Reading a minibinder's interface with a DUF1934 protein

The starting design is a 72-residue minibinder with three helices and a loop that runs along a strand of its target, a DUF1934 domain-containing protein from Eubacteriales.

Target sequence: MKDVIISITGTQTVDSGDDVIELVTDGKYCYSENESLIIYNESSLTGMEGTKTTFKIEKDVVTLTREGAVNSQMLFQKGRKHFFIYDTPYGATTMGVDTRKLHTNMGEHGGKMDIVYSVDVDNLILGKNVFSINVKEVKA

Starting design: MRTLEDVIRDSRELRRAFLREARAANIAAGIIDPDSGTVRLTADEFFDMQPGGPIFMEALAEWRKEQAAANQ

The predicted pose of the binder on its target:
């Protein structure tokens, strides 16, 4: 696996304008013919295990898996709503994910991915997001 | 009596309040420009700010306890 810098921006559209939040972290990247993997962990500065986050990028589906203090597996697929169980220390619930756009351009040395989606509980919209993800290989 | 829609709205307001504080800290630390529309977060903070994240889940769990108690 290659060492990479992962940049994720999340954009939420609300009445008063867009909120843009950004995560920049180091992680691991694996590229193959049928899938790409983006993996990162929370820092272990406290000596405790954080949440491991994995994006698995296939032709028409992106799977976001989070494992640790939080456990979930979200599937993003344009034109097909998916449901996942979001399991936290506070309890578990089933959420729906409706993907409006899914664009990926991943290669051997990284790439870019954009996901436009919404999340709901019992068809009540919790929010709409635009994830913009950039993966860049760390030069040795 | 609080509804699920109220829980969703209240959790959204908590996320926005957190983002305002995080933005102020970013500016004070020189991480972002005051004119920037971006807030830099840690990995855990980023996902906490997602609409269905832990802030919502904690509120949902508390709301469910209230509903269960009212039915006893």
């Amino acid at each position: 696996m290659k060492d990479v810098i992962i940049s994720i921006t999340g954009t939420q559209t609300v009445d008063s304008g867009d909120d843009v939040i950004e995560l920049v972290t180091d992680g691991k990247y694996c590229y193959s013919e049928n899938e790409s993997l983006i993996i990162y962990n929370e820092s272990s500065l406290t000596g405790m295990e954080g949440t491991k986050t994995t994006f698995k990028i296939e032709k028409d589906v992106v799977t976001l898996t989070r494992e640790g203090a939080v456990n979930s597996q979200m599937l993003f697929q344009k034109g097909r709503k998916h449901f996942f169980i979001y399991d936290t220390p506070y309890g578990a619930t089933t959420m729906g994910v409706d993907t409006r756009k899914l664009h990926t351009n991943m290669g051997e040395h990284g790439g870019k991915m954009d996901i436009v989606y919404s999340v709901d509980v019992d068809n009540l919209i919790l929010g709409k997001n635009v994830f913009s993800i950039n993966v860049k290989e760390v030069k040795a | 009596m609080r509804t699920l829609e109220d829980v969703i709205r209240d959790s959204r307001e908590l996320r926005r309040a957190f983002l305002r504080e995080a933005r102020a800290a970013n500016i004070a630390a020189g991480i972002i420009d005051p004119d920037s529309g971006t807030v830099r977060l840690t990995a855990d903070e980023f996902f906490d700010m997602q609409p269905g994240g832990p802030i919502f889940m904690e509120a949902l769990a508390e709301w469910r306890k209230e509903q269960a108690a009212a039915n006893q």

Residues belong to the binder unless marked as the target's. In the first helix, L4, E5 and I8 rest on target L124. The loop residues V39 and L41 form backbone hydrogen bonds with the strand carrying target V20 and E22. F46, in the second helix, nestles among target I8, I21, L23 and F131, while the third helix covers target Y86, T88, Y90, T93 and M95.

All structures and outcomes here come from computation, not experiment. Each design is made from, and compared with, the best one so far, called the parent.

What happens with F47→E and Q50→R, where F47 lies against target R66, and Q50 hydrogen-bonds to target N129 and touches target F131? Predicted affinity rises, and this design becomes the parent. E47 keeps the contact with target R66, adds a salt bridge to it and hydrogen-bonds to target Y86. R50 sits near the like charge of target R66. An acid plausibly suits this basic spot better than a phenyl ring, though the replacements are not tested separately.

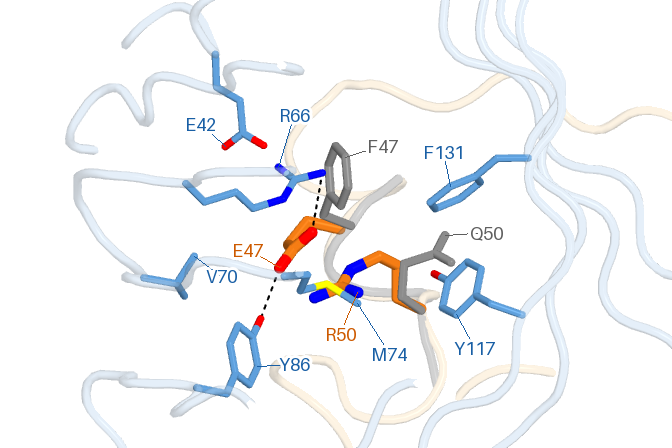
F47→E and Q50→R near target R66, Y86 and F131, with old side chains in gray, new ones in orange and target residues in blue. Here and below, any dashes link polar atoms that lie close in one sampled model; the text counts only contacts that most of the models share.

In the third helix, P54 only grazes target Y86 and Y90, so how does P54→L fare? The modelled interface improves, and the leucine is carried forward. L54 packs against target V70, Y86, T88 and Y90, although R16 and M49 lose contacts elsewhere. The longer nonpolar side chain probably fills space that proline cannot reach.

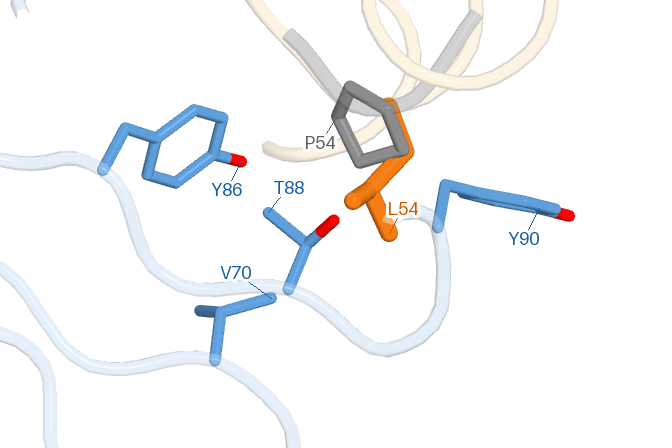
P54→L among target V70, Y86, T88 and Y90.

Does G37→K matter, at a loop position that just brushes target V20? The design ranks about level with the parent, which stays. K37 forms a backbone hydrogen bond with target V20, but this needs no lysine side chain and brings no evident gain.

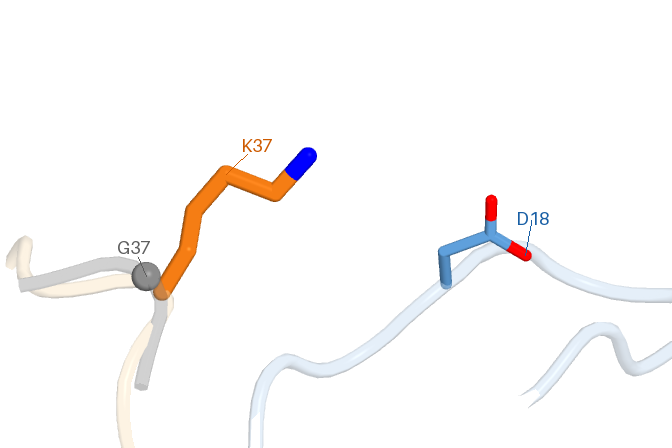
G37→K beside target D18.

E47 bonds with target R66 and Y86, and G52 lies lightly against target Y86, M95 and L126. What follows from E47→V with G52→R? Predicted affinity falls sharply, and the pose shifts. V47 only skims target S44, R52 finds no steady partner, and V39 loses its backbone bond to target V20. Losing the acid could be responsible, as could crowding from an arginine in place of glycine.

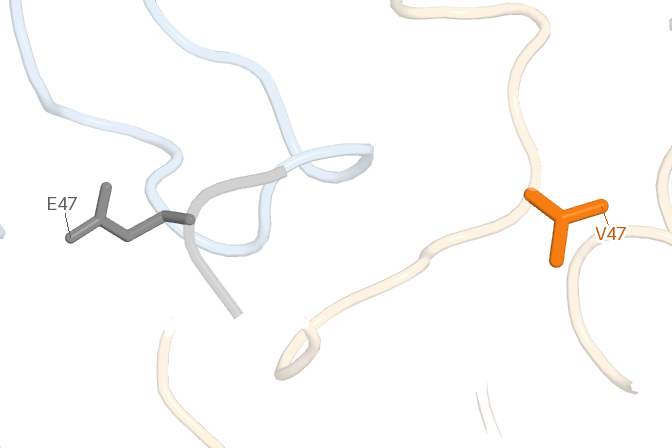
E47→V, with no target residue close enough to be drawn.

How does the calculation treat L60→V, which shortens a side chain resting on target T93? It is indifferent, and the parent is kept. V60 touches target T93 and V121, so a smaller nonpolar residue seems adequate. Elsewhere, R15 and D44 gain polar contacts while E47 loses its bonds to target R66 and Y86.

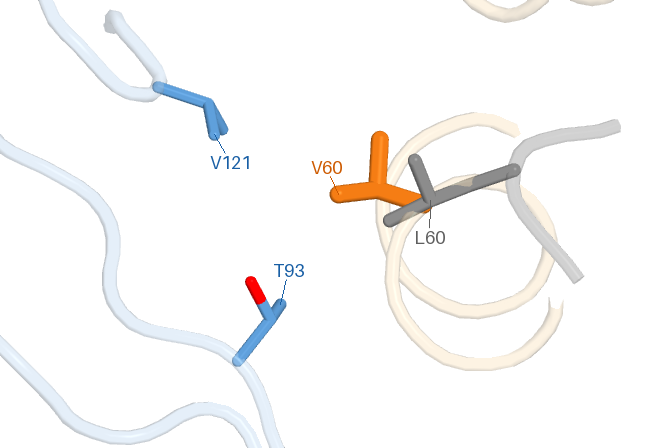
L60→V with target T93 and V121.

R16 is barely in contact with target V14 and S16, R40 forms a salt bridge with target E22 and covers target V24, and L41 touches target I21 while bonding to the backbone of target E22. What do R16→K, R40→L and L41→I do together? The design is expected to be a much weaker binder. K16 has no stable contact and the salt bridge is gone. I41 still touches target I21, but the backbone bond to target E22 passes to L40, and V39 loses its bond to target V20. Disturbed strand pairing is a likely cause, though no single replacement can be blamed.

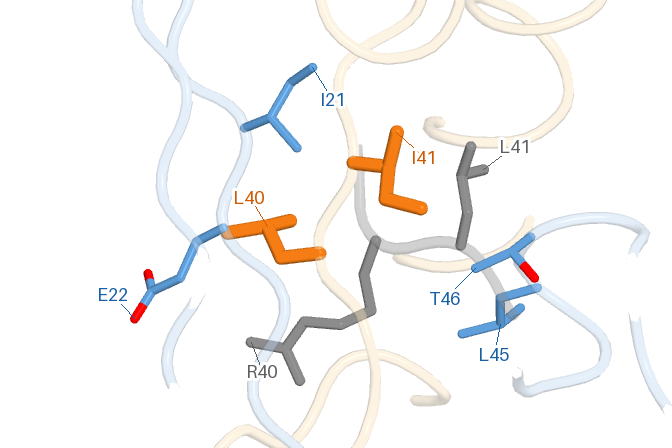
R40→L and L41→I near target I21, E22 and L45.

L54 sits among target V70, Y86, T88 and Y90, so what is the effect of L54→F? The design ranks lower. F54 keeps the other partners but loses target Y86, and E58 no longer hydrogen-bonds to target Y90. Since leucine outperforms both proline and phenylalanine, the site appears to reward a particular size and shape more than sheer bulk.

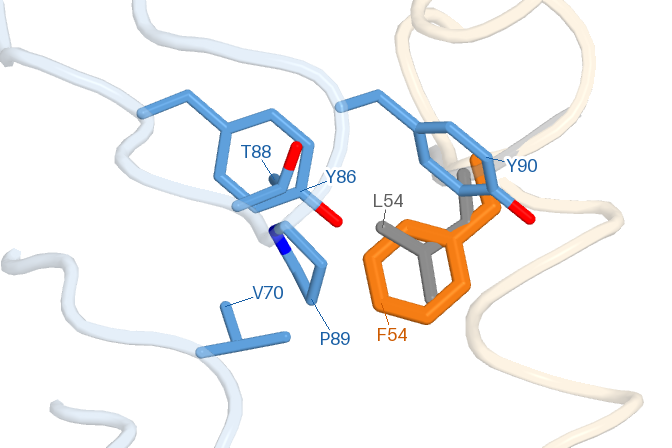
L54→F with target V70, Y86, T88 and Y90.

What about E5→L, L41→V and E58→I, where E5 leans on target L124, L41 holds target I21 and E22, and E58 hydrogen-bonds to target Y90? The combination is strongly disfavored by the calculation. No reliable placement on the target emerges, so there are no new contacts to explain the result.

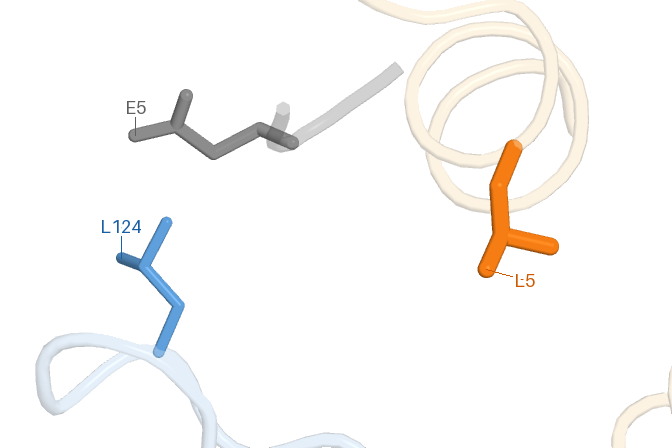
E5→L, overlaid on the parent's pose, beside target L124.

E5 and I8 both touch target L124, I8 also reaches target L126, and R64 hydrogen-bonds to target T93 and the backbone of target A92. Where do E5→Y, I8→K and R64→E lead? The modelled interface deteriorates badly. The binder moves, and none of the new residues keeps a steady contact. Lysine is probably a poor match for the target's leucines, and glutamate cannot donate hydrogen bonds as arginine does, but their shares of the loss are unknown.

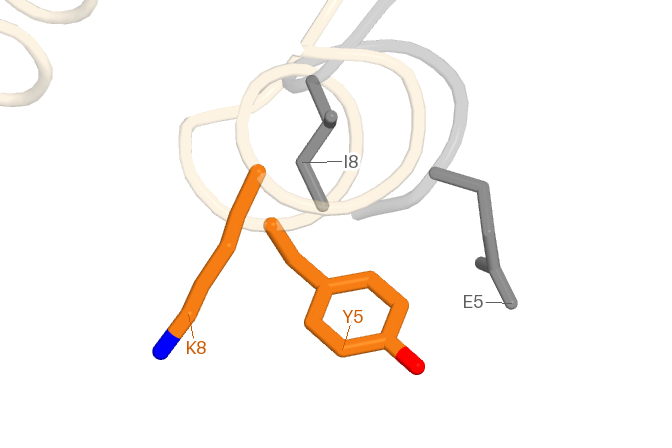
E5→Y and I8→K, with no target residue near enough to appear.

How do L4→H, F46→L and L60→I fare, given that L4 touches target L124, F46 lies among target I8, I21, L23 and F131, and L60 meets target T93? Predicted affinity falls steeply, and the calculation cannot settle on a pose. Valine is tolerated at position 60, so suspicion leans toward the smaller side chain at 46 or the more polar one at 4, without proof for either.

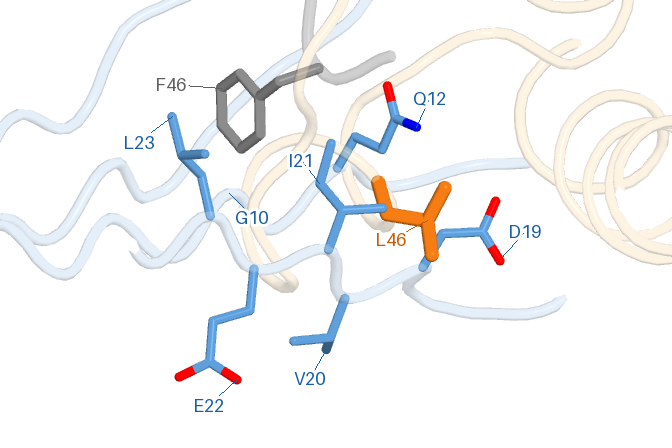
F46→L, overlaid on the parent's pose, near target I21, E22 and L23.

L41 lies along target I21 and E22, A43 sits against target L23 and Y40, and G52 grazes target L126 and its surroundings. What comes of L41→M, A43→Q and G52→I? The design ranks far lower and adopts a shifted pose. M41 keeps the leucine's contacts and adds target L45, Q43 meets target S43, and I52 reaches target L126. However, R40 loses its salt bridge and F46 lets go of target I8. Larger side chains at close-fitting positions may push the binder out of place.

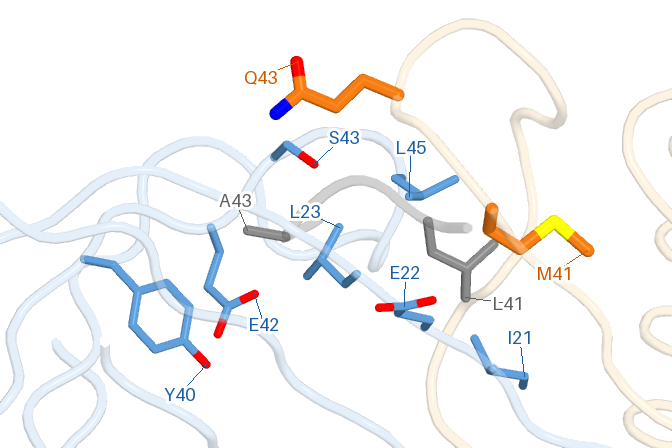
L41→M and A43→Q near target I21, L23, Y40, S43 and L45.

What does T42→I do, at a loop residue that scarcely meets target L23 and E42? Predicted affinity drops a long way, again with a change of pose. I42 only brushes target L45, while R40, A43 and F46 all lose packing. Threonine's own contacts do not explain this. It directly precedes the second helix, so its hydroxyl may cap that helix, which isoleucine cannot do.

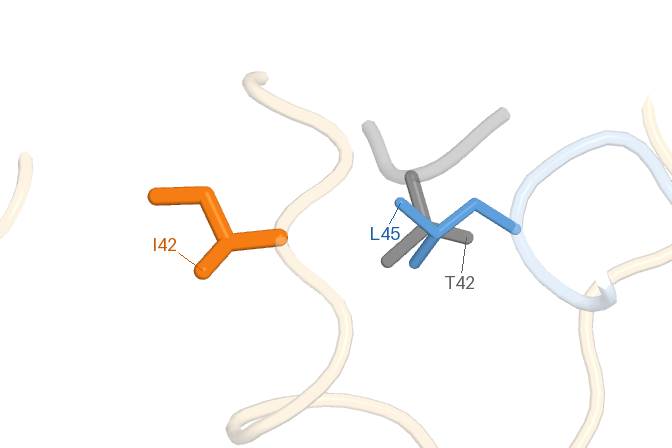
T42→I near target L45.

E5 rests on target L124, and R50 packs against and hydrogen-bonds to target Y86, close to target R66. How do E5→I and R50→H compare with the parent? A far weaker binder is expected, and no dependable pose is found. Histidine lacks arginine's reach, but every design that replaces E5 also ranks far lower, so the cause stays open.

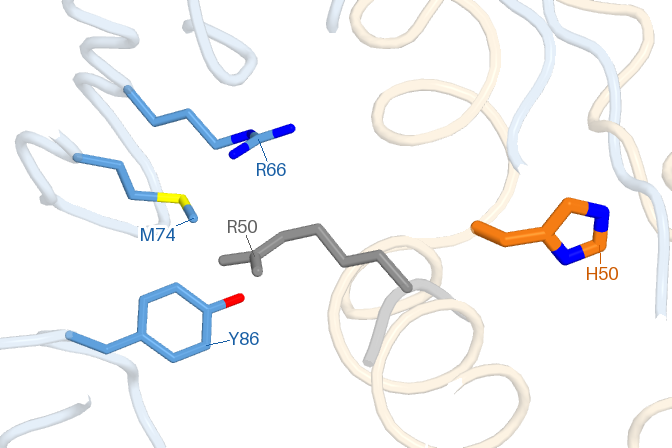
R50→H, overlaid on the parent's pose, with target R66, M74 and Y86.

What is the effect of reversing a charge with E58→K, where the glutamate touches and hydrogen-bonds to target Y90? Predicted affinity is essentially unchanged, and the parent remains. K58 still lies against the tyrosine without the hydrogen bond, which suggests that bond contributes little.

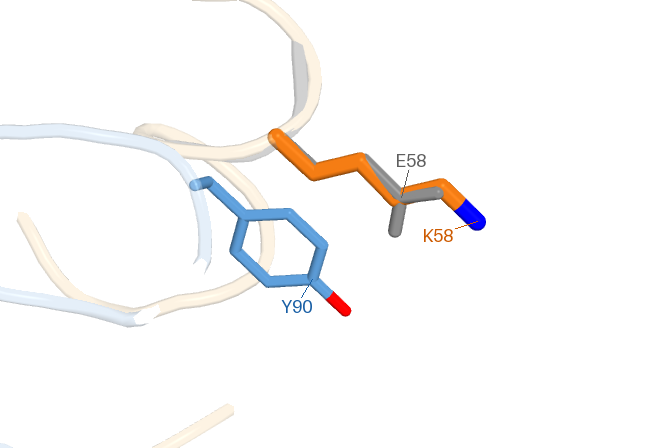
E58→K beside target Y90.

A61 also touches target Y90, so what does A61→Y bring? The modelled interface is about as good as before, and the replacement is not kept. Y61 meets the same tyrosine and gains no other partner, so the extra ring probably lies mostly in solvent.

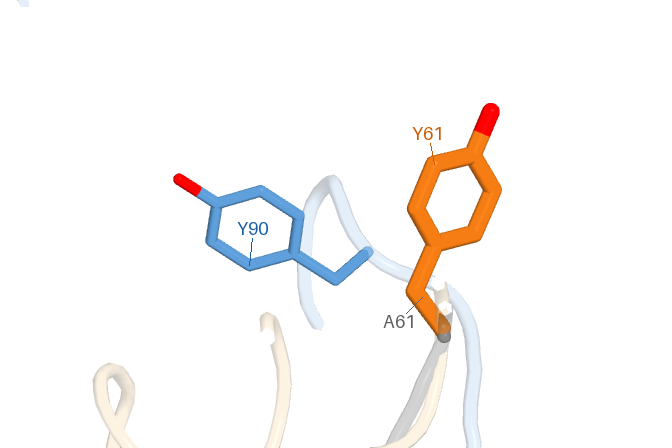
A61→Y beside target Y90.

R12 touches target V14 and bonds to the backbone of target I125, G37 brushes target V20, and P51 packs against target Q12, L126, G127 and N129. What results from R12→Q, G37→K and P51→D? The design is favored by the calculation and becomes the parent. Q12 keeps target V14 and now bonds to the backbone of target L126. K37 hardly engages the target, and D51 sits loosely near target M74, Y86, M95, Y117 and L126. R16 gains hydrogen bonds to target S16, while E47 loses its salt bridge and L54 leaves target V70. G37→K alone is neutral, so the gain probably involves position 12 or 51, perhaps by letting neighboring residues resettle.

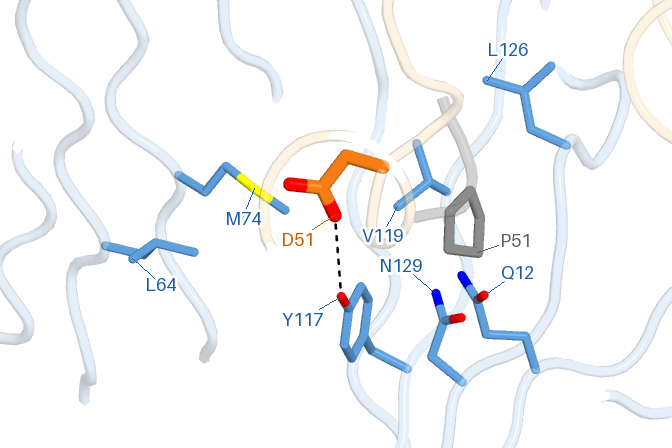
P51→D among target Q12, M74, Y117, L126 and N129.

With G52 just reaching target L126 and L60 resting on target T93, how do G52→H and L60→Q fare? The design ranks far below the parent and has no trustworthy pose. Position 52 may lack room for a side chain, as its arginine and isoleucine designs also suggest, or position 60 may need to stay nonpolar.

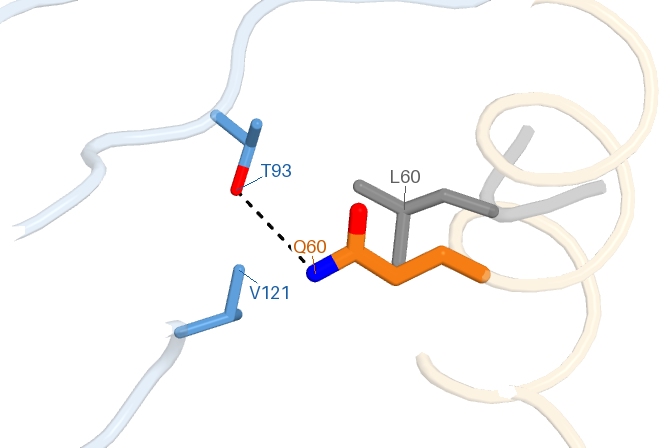
L60→Q with target T93 and V121.

The best design overall carries R12→Q, G37→K, F47→E, Q50→R, P51→D and P54→L. It is expected to be a much stronger binder than the start, and its interface is modelled with confidence. In it, E47 hydrogen-bonds to target Y40 and packs against target R66, while R50 lies against target L64, Y117 and F131.

Final design: MRTLEDVIRDSQELRRAFLREARAANIAAGIIDPDSKTVRLTADEFEDMRDGGLIFMEALAEWRKEQAAANQ

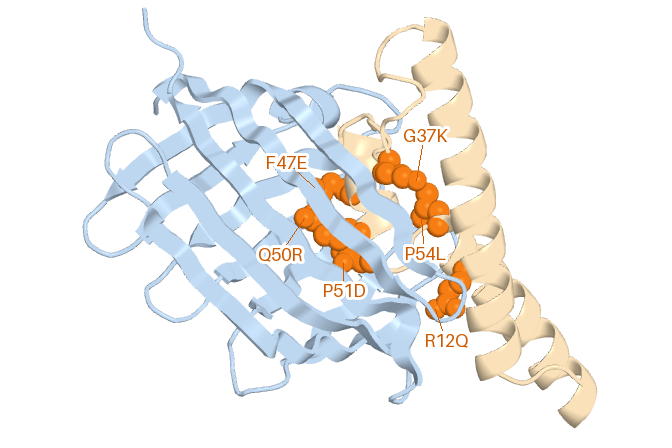
The whole final complex, with the target in pale blue, the binder in pale orange and side chains that differ from the start as orange spheres.

For this target, the predictions favor a loop that pairs with target V20 to E22 through V39 and L41, with R40 supplying a salt bridge and threonine kept at 42. They favor nonpolar L4 and I8 on target L124, aromatic F46 against target I21, L23 and F131, and F56 and M57 over the surface around target M95 and Y86. Leucine is preferred at 54, beside target T88 and Y90. Polar contacts come from E47 near target R66, the long R50, Q12 at the backbone of target L126 and R64 at target A92 and T93. Much of this rests on contacts or grouped replacements, with the clearest single-position evidence at 42 and 54.

Positions 37, 58 and 61 tolerate the replacements tried, and 60 accepts a smaller nonpolar residue. The predictions argue against isoleucine at 42 and phenylalanine at 54 and, less certainly, against enlarging A43 or G52, replacing E5 or L41, shrinking F46, or putting polar groups on the target's leucine patch.